# Fitting an antibody to an ArsR family regulator

The surface this antibody Fv covers has two parts: an arginine-bearing hairpin with hydrophobic flanks, and a neighbouring, positively charged helical patch. It belongs to an ArsR family transcriptional regulator from Thermoprotei.

Target: MTSNIKKDFIERVLSSPGRYRVLKYLLINGGGNINKISRELDLSYSLVKKYLEEMISVGIVEEIRLGRTRYFTPVWTDPRLRILKELIDSEREE

Starting Fv: VH: QVQLQQSGAELVRPGTSVKVSCKASGYTFTDASYQWIKQRPGQGLEWIGVINPDNGVTDYNANFKGKATLTADKSSSIVYMQLSSLTSDDSAVYFCARLEIYDDEDKEYWGQGTTLTVSS VL: DVVMTQTPLSLPVSLGDQASISCSSSQSLLDGDGNTYLHWYLQKPGQSPKLLIYKASKRASGVPDRFSGSGSGTYFTLKISRVEAEDLGVYFCSQNLDLVETFGGGTKLEIK

Modelled complex:
Amino acid sequence: MTSNIKKDFIERVLSSPGRYRVLKYLLINGGGNINKISRELDLSYSLVKKYLEEMISVGIVEEIRLGRTRYFTPVWTDPRLRILKELIDSEREE
Amino acid sequence: QVQLQQSGAELVRPGTSVKVSCKASGYTFTDASYQWIKQRPGQGLEWIGVINPDNGVTDYNANFKGKATLTADKSSSIVYMQLSSLTSDDSAVYFCARLEIYDDEDKEYWGQGTTLTVSS
Amino acid sequence: DVVMTQTPLSLPVSLGDQASISCSSSQSLLDGDGNTYLHWYLQKPGQSPKLLIYKASKRASGVPDRFSGSGSGTYFTLKISRVEAEDLGVYFCSQNLDLVETFGGGTKLEIK
């Protein structure tokens, strides 16, 4: 059950430009806060917040406190996130 | 009562590295974030970066990526900042500051500062 | 980076005067949850900075009520209703909307 939900969400992320852009941002930068993600991606604060909460609920993103802010990081133990990061990195090298 | 004790003044040569420590006492070490701030003589304050010692997560000012590395030792309750490839622009007073994570009240505590002098 | 501009650079006062320090930011410091990420610090001679005001208007613990902060968006003010000798030093505003903190250039509060 949990595996199927997580699998379906990864597929949904790859077919959702907004969700993919948020996840890609986190993978490239190692994390971020909502305000910076919203500004840099030109997505509304509420939409970024929604996407991050979805990713937390399926276990691919973790929220921590860092300084005075809520900070969101990839769960690097997920091997699919590492594979996606490698793909992203190969594209940026061109 | 929270106290932050920083390591003593450093006099170092250009091109070397230095590691400044910040020892926390008085509260649980992992219930806070720790940040570092640079102050050059007669100049303002520059934020270097922050570490959450519970999980080791860090973030840095872009101007200090590759220059500063923050680490934490939970067993001794010490936060470290290592500065590499030192130049005269690195001469400054460096402060560590502790920010509460779990309290509604915004509490912030600062160390006494560590003076770094990079001498040719 | 968000640029913080502080005025004045030096503010000579007599004890008991009201003092006012201004800070402006190159972009709004208001987030989508309604918080304003503008803070004020005092650095007394030979000491580290100490937080006075956070989130534009909230006094930090132990800060006397003669200190007040106001403003929103890109323009902010710190007021001291009756300056005491212990208030002398350099005041900094700061912002951390996007985590990276940037500081104003400072305002030295000193006796005439």

The hairpin runs from I64 to T73, with G67 and R68 at its tip. The helical patch presents N35, K36, R39, Y45 and K49.

Binder residues carry HC or LC for heavy or light chain, and unprefixed residues are the target's. Numbering is sequential along each chain. Every candidate is compared with the parent sequence, the best design so far. All structures and effects come from computed predictions, not measurements.

## HC T58A + LC D33N + LC D98R

HC T58 grazes L66 and Y71, while LC D33 and LC D98 form salt bridges with K49 and R39. What happens without those acids?

Result: Predicted binding is sharply reduced, and the Fv cannot be placed reliably. Bringing arginine to a positive patch may cause repulsion.

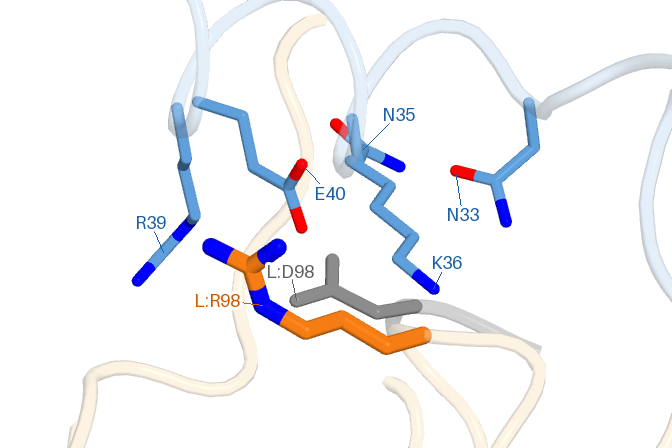
LC D98R near N35, K36 and R39, with the old side chain gray, the new one orange and target residues blue. Each close-up shows one of several predicted models, with close polar atoms joined by dashes; the text goes by what most predictions agree on, which may be fewer bonds.

## HC N52M + HC N55G + HC L99T

HC N52 hydrogen-bonds to the R65 backbone, HC N55 brushes I64, and HC L99 rests against G67 and R68. How much do these contacts matter?

Result: Predicted binding is essentially unchanged. HC M52 meets I64, perhaps offsetting the lost bond and the looser fit of HC T99.

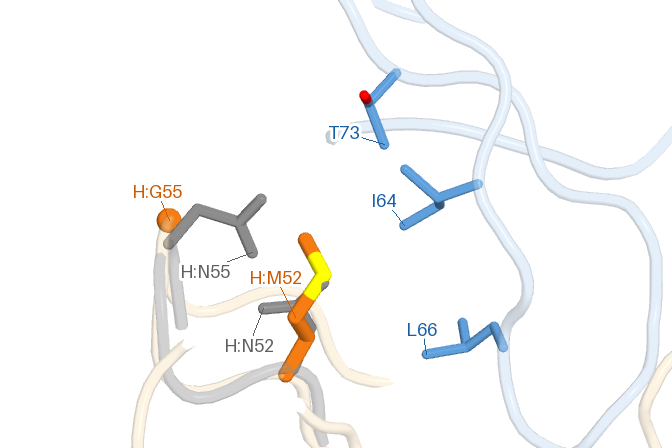
HC N52M + HC N55G near I64, L66 and T73, with the old binder overlaid on the new pose.

## LC G32A + LC D98T + LC L99I

LC G32 skims N35 and Y45, LC D98 engages K36 and R39, and LC L99 covers L66 and Y71. How do these swaps fare?

Result: The predicted effect is neutral. The R39 salt bridge goes, but LC T98 lies against N35 and K36, and LC A32 reaches Y45, possibly compensating.

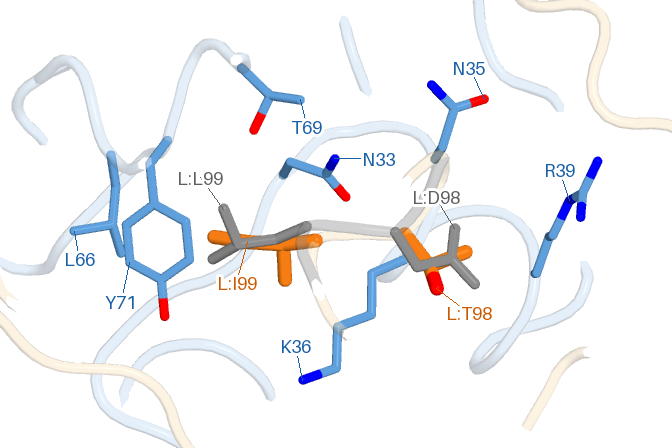
LC L99I + LC D98T near N35, K36, R39, L66 and Y71.

## LC G32K + LC D33A + LC L97Y

LC G32 sits near Y45, LC D33 holds Y45 and K49, and the LC L97 backbone bonds to N33 and N35. What does replacing them do?

Result: Predicted affinity falls. LC K32 touches Y45, but LC A33 disengages and LC Y97 loses the backbone bonds. Extra positive charge near K49 probably hurts too.

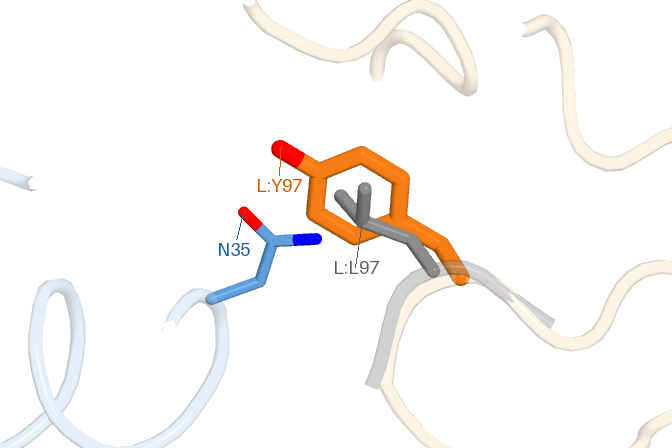
LC L97Y beside N35.

## LC L97G + LC D98N + LC L99Y

This stretch of light-chain CDR3 contacts both the helical patch and the hairpin's L66 and Y71. What if it is rewritten?

Result: The modelled interface rates about the same. Most of the stretch's contacts fade while LC N96 settles against R68, which hardly explains such tolerance.

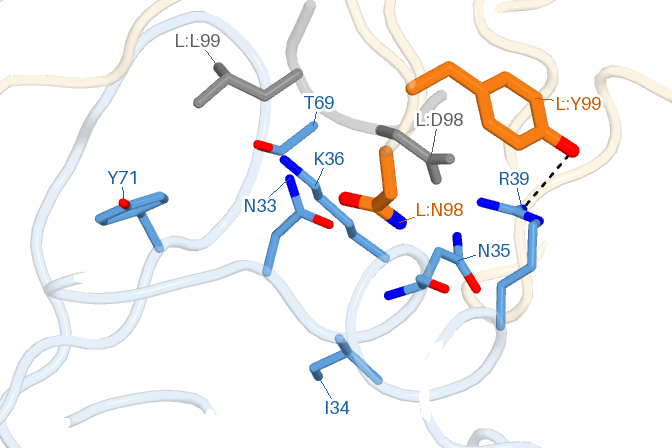
LC D98N + LC L99Y near N35, K36, R39 and Y71.

## LC D31L + LC G32I

Both original residues only skim N35 and Y45. What do hydrophobic side chains bring here?

Result: The predicted effect is negative. Both reach Y45, but LC D33 loses its hold there, suggesting crowding. The salt bridge from HC D106 to R68 also disappears.

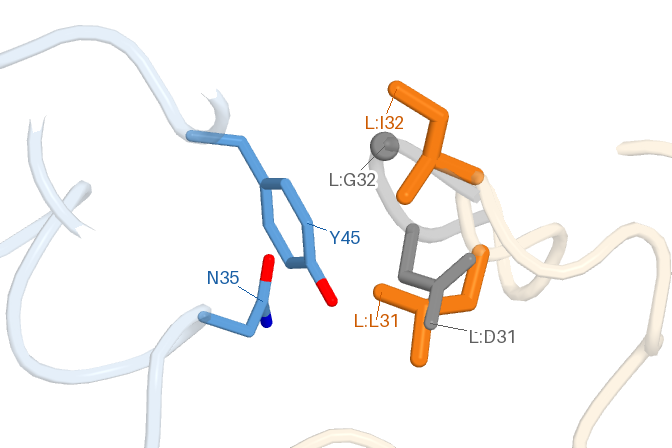
LC D31L + LC G32I beside N35 and Y45.

## HC L99Y + HC D106G + LC D98H

HC L99 lines the hairpin tip, HC D106 pairs with R68, and LC D98 pairs with R39. How do rings and a glycine compare?

Result: Predicted binding is reduced. HC Y99 stays at the tip and LC H98 hydrogen-bonds to R39, but both salt bridges vanish. Shedding negative charge may contribute.

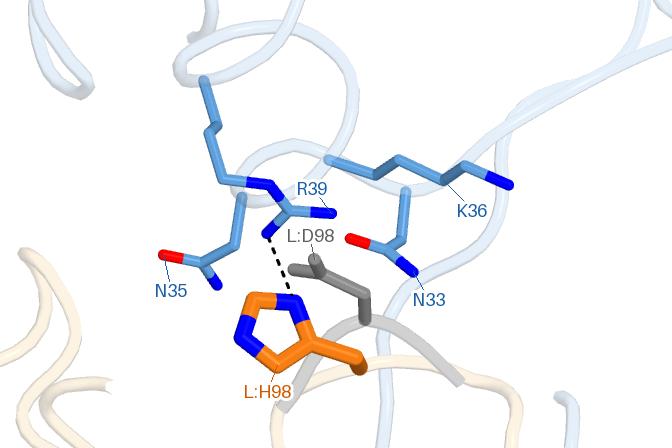
LC D98H near N35, K36 and R39.

## HC I51L + HC D59N + LC N96L

HC D59 hydrogen-bonds to Y71, while HC I51 and LC N96 lightly touch the hairpin. Do these swaps shift the balance?

Result: Predicted affinity holds roughly steady. The Y71 bond and the HC D106 salt bridge are lost, perhaps balanced by a new HC E105 backbone bond to R68.

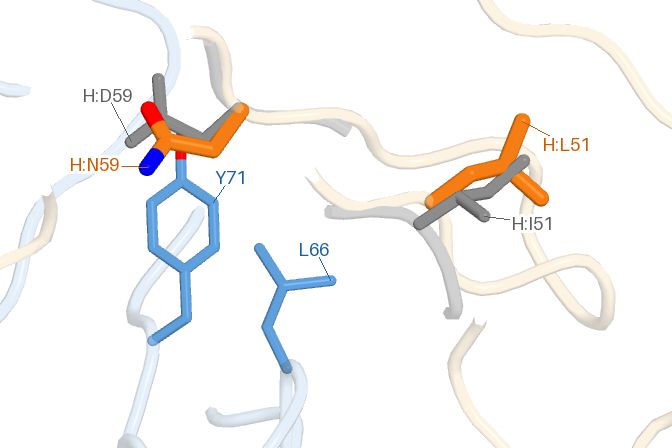
HC D59N + HC I51L near L66 and Y71.

## HC L99P + HC I101V + HC E108Q

HC L99 meets G67 and R68, HC I101 holds R65, and HC E108 pairs with R68. What follows from reshaping this loop?

Result: The modelled interface deteriorates. HC P99 retains only G67, HC V101 lets go, and HC Q108 cannot form a salt bridge. The grip on the hairpin's arginines apparently loosens.

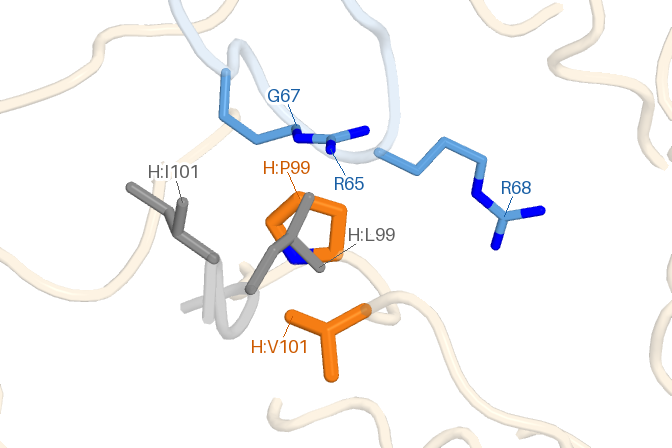
HC L99P + HC I101V near R65, G67 and R68.

## HC Y102K + LC L97I

HC Y102 has no lasting target contact, while LC L97 engages N33 and N35. What do lysine and isoleucine change?

Result: Predicted affinity rises, and this candidate replaces the starting Fv as the parent sequence. LC I97 keeps the same contacts and HC K102 merely grazes R65, leaving the gain unexplained.

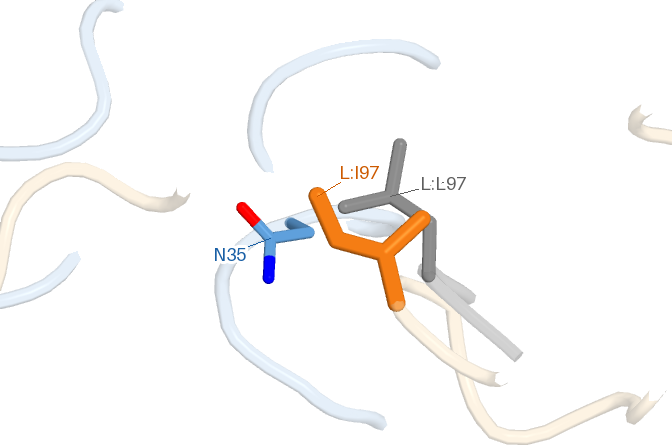
LC L97I beside N35.

## HC S33T + HC V57I + LC L99V

HC S33 bonds to the G67 backbone, HC V57 contacts I64, Y71 and T73, and LC L99 covers L66 and Y71. Do small size changes register?

Result: Predicted binding is improved, and all three swaps carry forward. HC T33 keeps its bond and adds packing against R65 and L66, while the others retain their partners. Threonine's extra methyl plausibly helps, though it is not tested alone.

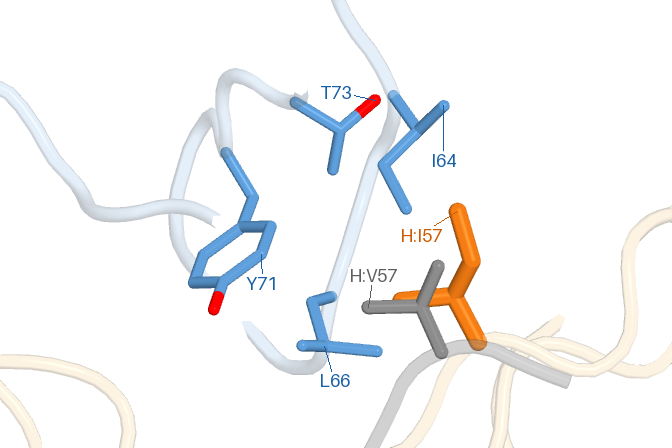
HC V57I among I64, L66, Y71 and T73.

## HC V50S + HC L99F + LC D31R

HC V50 sits against L66, HC L99 lines the tip, and LC D31 brushes N35 and Y45. How does this combination fare?

Result: The predicted effect is strongly negative, with no dependable binding geometry. Bulk at the tip and positive charge near the helices are possible causes.

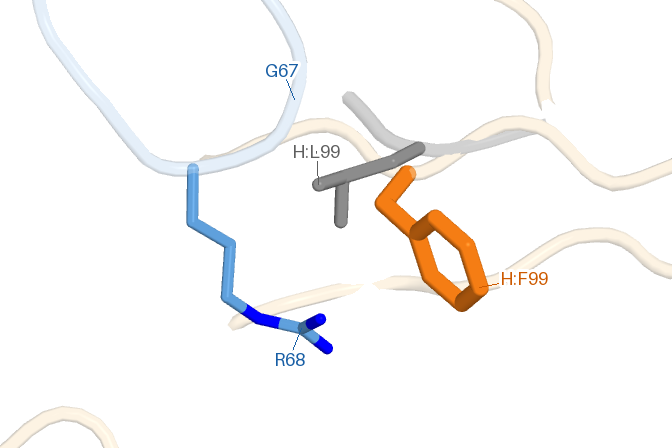
HC L99F near G67 and R68, with the candidate overlaid on the earlier design's pose.

## HC L99F + HC I101M + LC V99L

HC L99 contacts G67 and R68, HC I101 now contacts R65 and R68, and LC V99 covers L66 and Y71. What about longer side chains?

Result: Predicted affinity falls. LC L99 keeps both partners, but HC F99 loses G67 and HC M101 loses R68, suggesting a poorer fit around the tip.

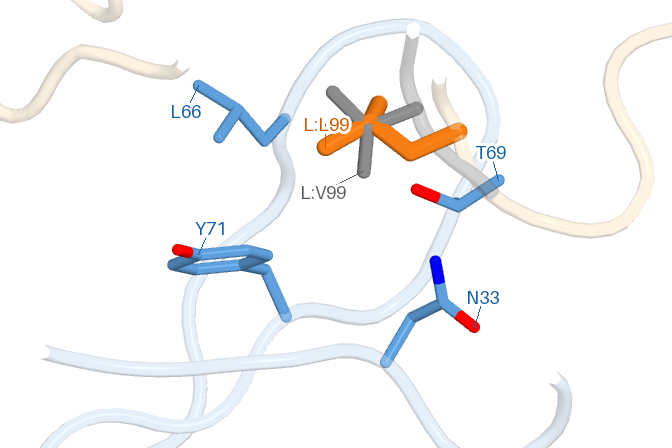
LC V99L near N33, L66, T69 and Y71.

## HC V50Q + HC D106G

HC V50 touches L66, and HC D106 pairs with R68. What happens with an amide and a glycine?

Result: The modelled interface deteriorates, despite new bonds from HC E105. HC Q50 still meets L66, but LC V99 no longer does, and HC G106 disengages. No single cause stands out.

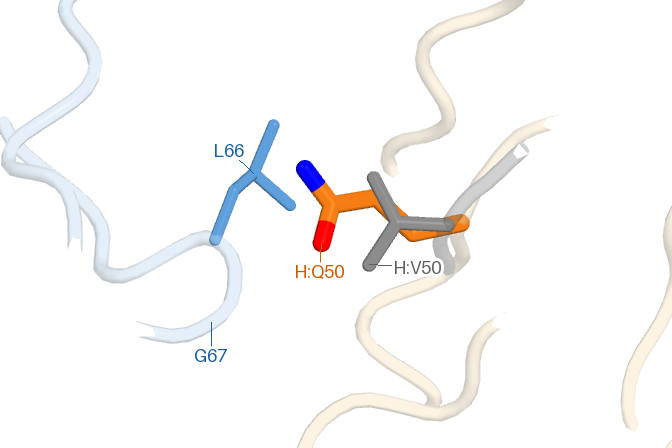
HC V50Q beside L66 and G67.

## HC V50R + LC Y37Q + LC N96Q

HC V50 contacts L66, LC Y37 contacts R68 and T69, and LC N96 adjoins R68. How does the hairpin respond to long polar side chains?

Result: Predicted binding is about unchanged. HC R50 spans L66 and G67 and backbone bonds to N35 appear, possibly offsetting losses that include the K49 salt bridge.

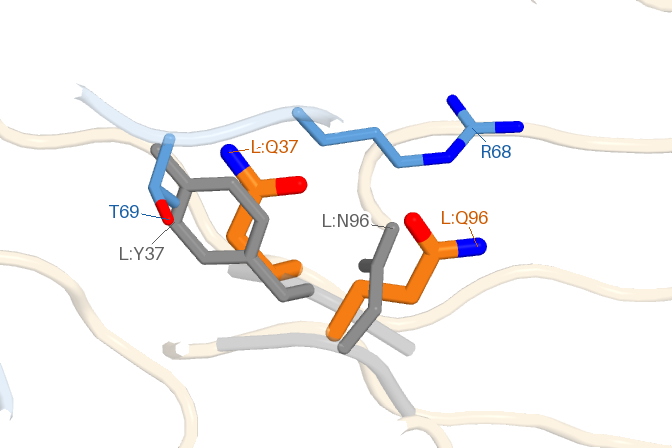
LC N96Q + LC Y37Q beside R68 and T69.

## HC N52Y + LC G32W

HC N52 bonds to the R65 backbone, and LC G32 just reaches Y45. What do aromatic rings do here?

Result: Predicted affinity falls steeply. HC Y52 meets I64 and LC W32 meets Y45, but HC I57 loses I64 and HC D106 loses its salt bridge. The rings may displace their neighbours.

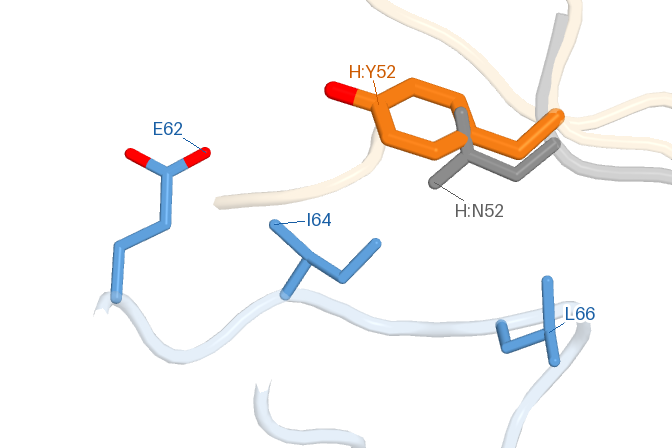
HC N52Y near E62, I64 and L66, with the old binder overlaid on the new pose.

## HC T33A + LC G32A + LC H39M

HC T33 holds R65, L66 and G67, LC G32 skims Y45, and LC H39 leans on R68. How do nonpolar replacements compare?

Result: The predicted effect is negative. LC A32 contacts Y45 and LC M39 keeps R68, but HC A33 loses the G67 bond and most packing, a likely cost.

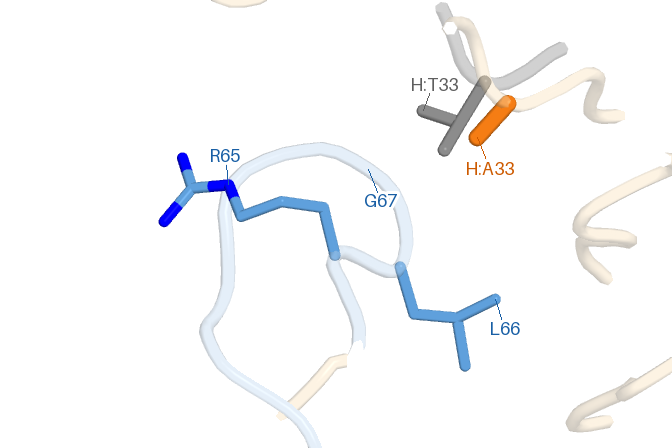
HC T33A beside R65, L66 and G67.

## HC T28S + LC Y37W + LC V100E

LC Y37 lies against R68 and T69, while HC T28 and LC V100 make no consistent contact. What comes of changing them together?

Result: The modelled interface improves, and the swaps are kept. LC W37 only grazes R68, which gains a hydrogen bond from LC Y41 and loses its bridge to HC D106. Added negative charge may help, but the contacts give no clear explanation.

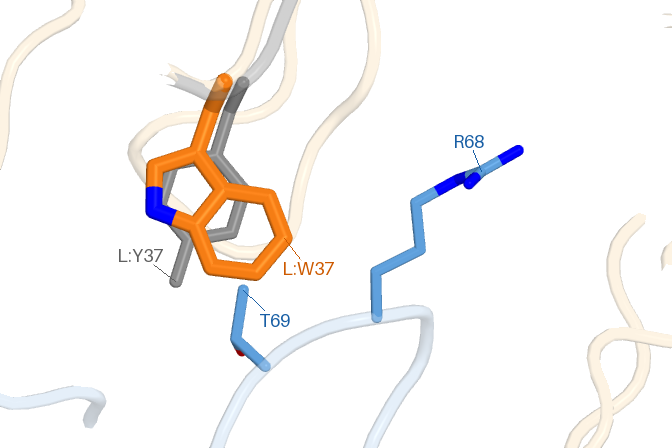
LC Y37W beside R68 and T69.

## The accumulated swaps

The best design is this last candidate, with predicted binding greatly improved over the start. It carries HC T28S + HC S33T + HC V57I + HC Y102K + LC Y37W + LC L97I + LC L99V + LC V100E.

Final Fv: VH: QVQLQQSGAELVRPGTSVKVSCKASGYSFTDATYQWIKQRPGQGLEWIGVINPDNGITDYNANFKGKATLTADKSSSIVYMQLSSLTSDDSAVYFCARLEIKDDEDKEYWGQGTTLTVSS VL: DVVMTQTPLSLPVSLGDQASISCSSSQSLLDGDGNTWLHWYLQKPGQSPKLLIYKASKRASGVPDRFSGSGSGTYFTLKISRVEAEDLGVYFCSQNIDVEETFGGGTKLEIK

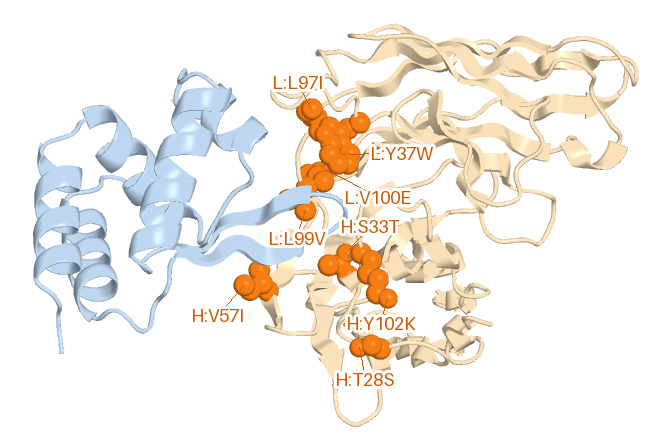
The final complex, with the target pale blue, the binder pale orange and side chains changed from the start as orange spheres.

## What this target wants

Because swaps come in groups, preferences at single positions are inferences. Along the hairpin, the predictions favor threonine at HC 33 for hydrogen bonding and packing, with aliphatic side chains at HC 57, HC 99, HC 101 and LC 99. HC V50 and HC N52 complete the fit, though both have tolerated alternatives. R68 is held by acidic HC E108 and the LC Y41 hydroxyl, while its bridge to HC D106 appears dispensable.

At the helical patch, the predictions favor aspartate at LC 33, a small residue at LC 32 and isoleucine at LC 97. Aspartate suits LC 98, although threonine and asparagine are tolerated.

They argue against aromatics or proline at HC 99, bulk at LC 32, alanine at HC 33, glycine at HC 106, and new positive charges facing the helices.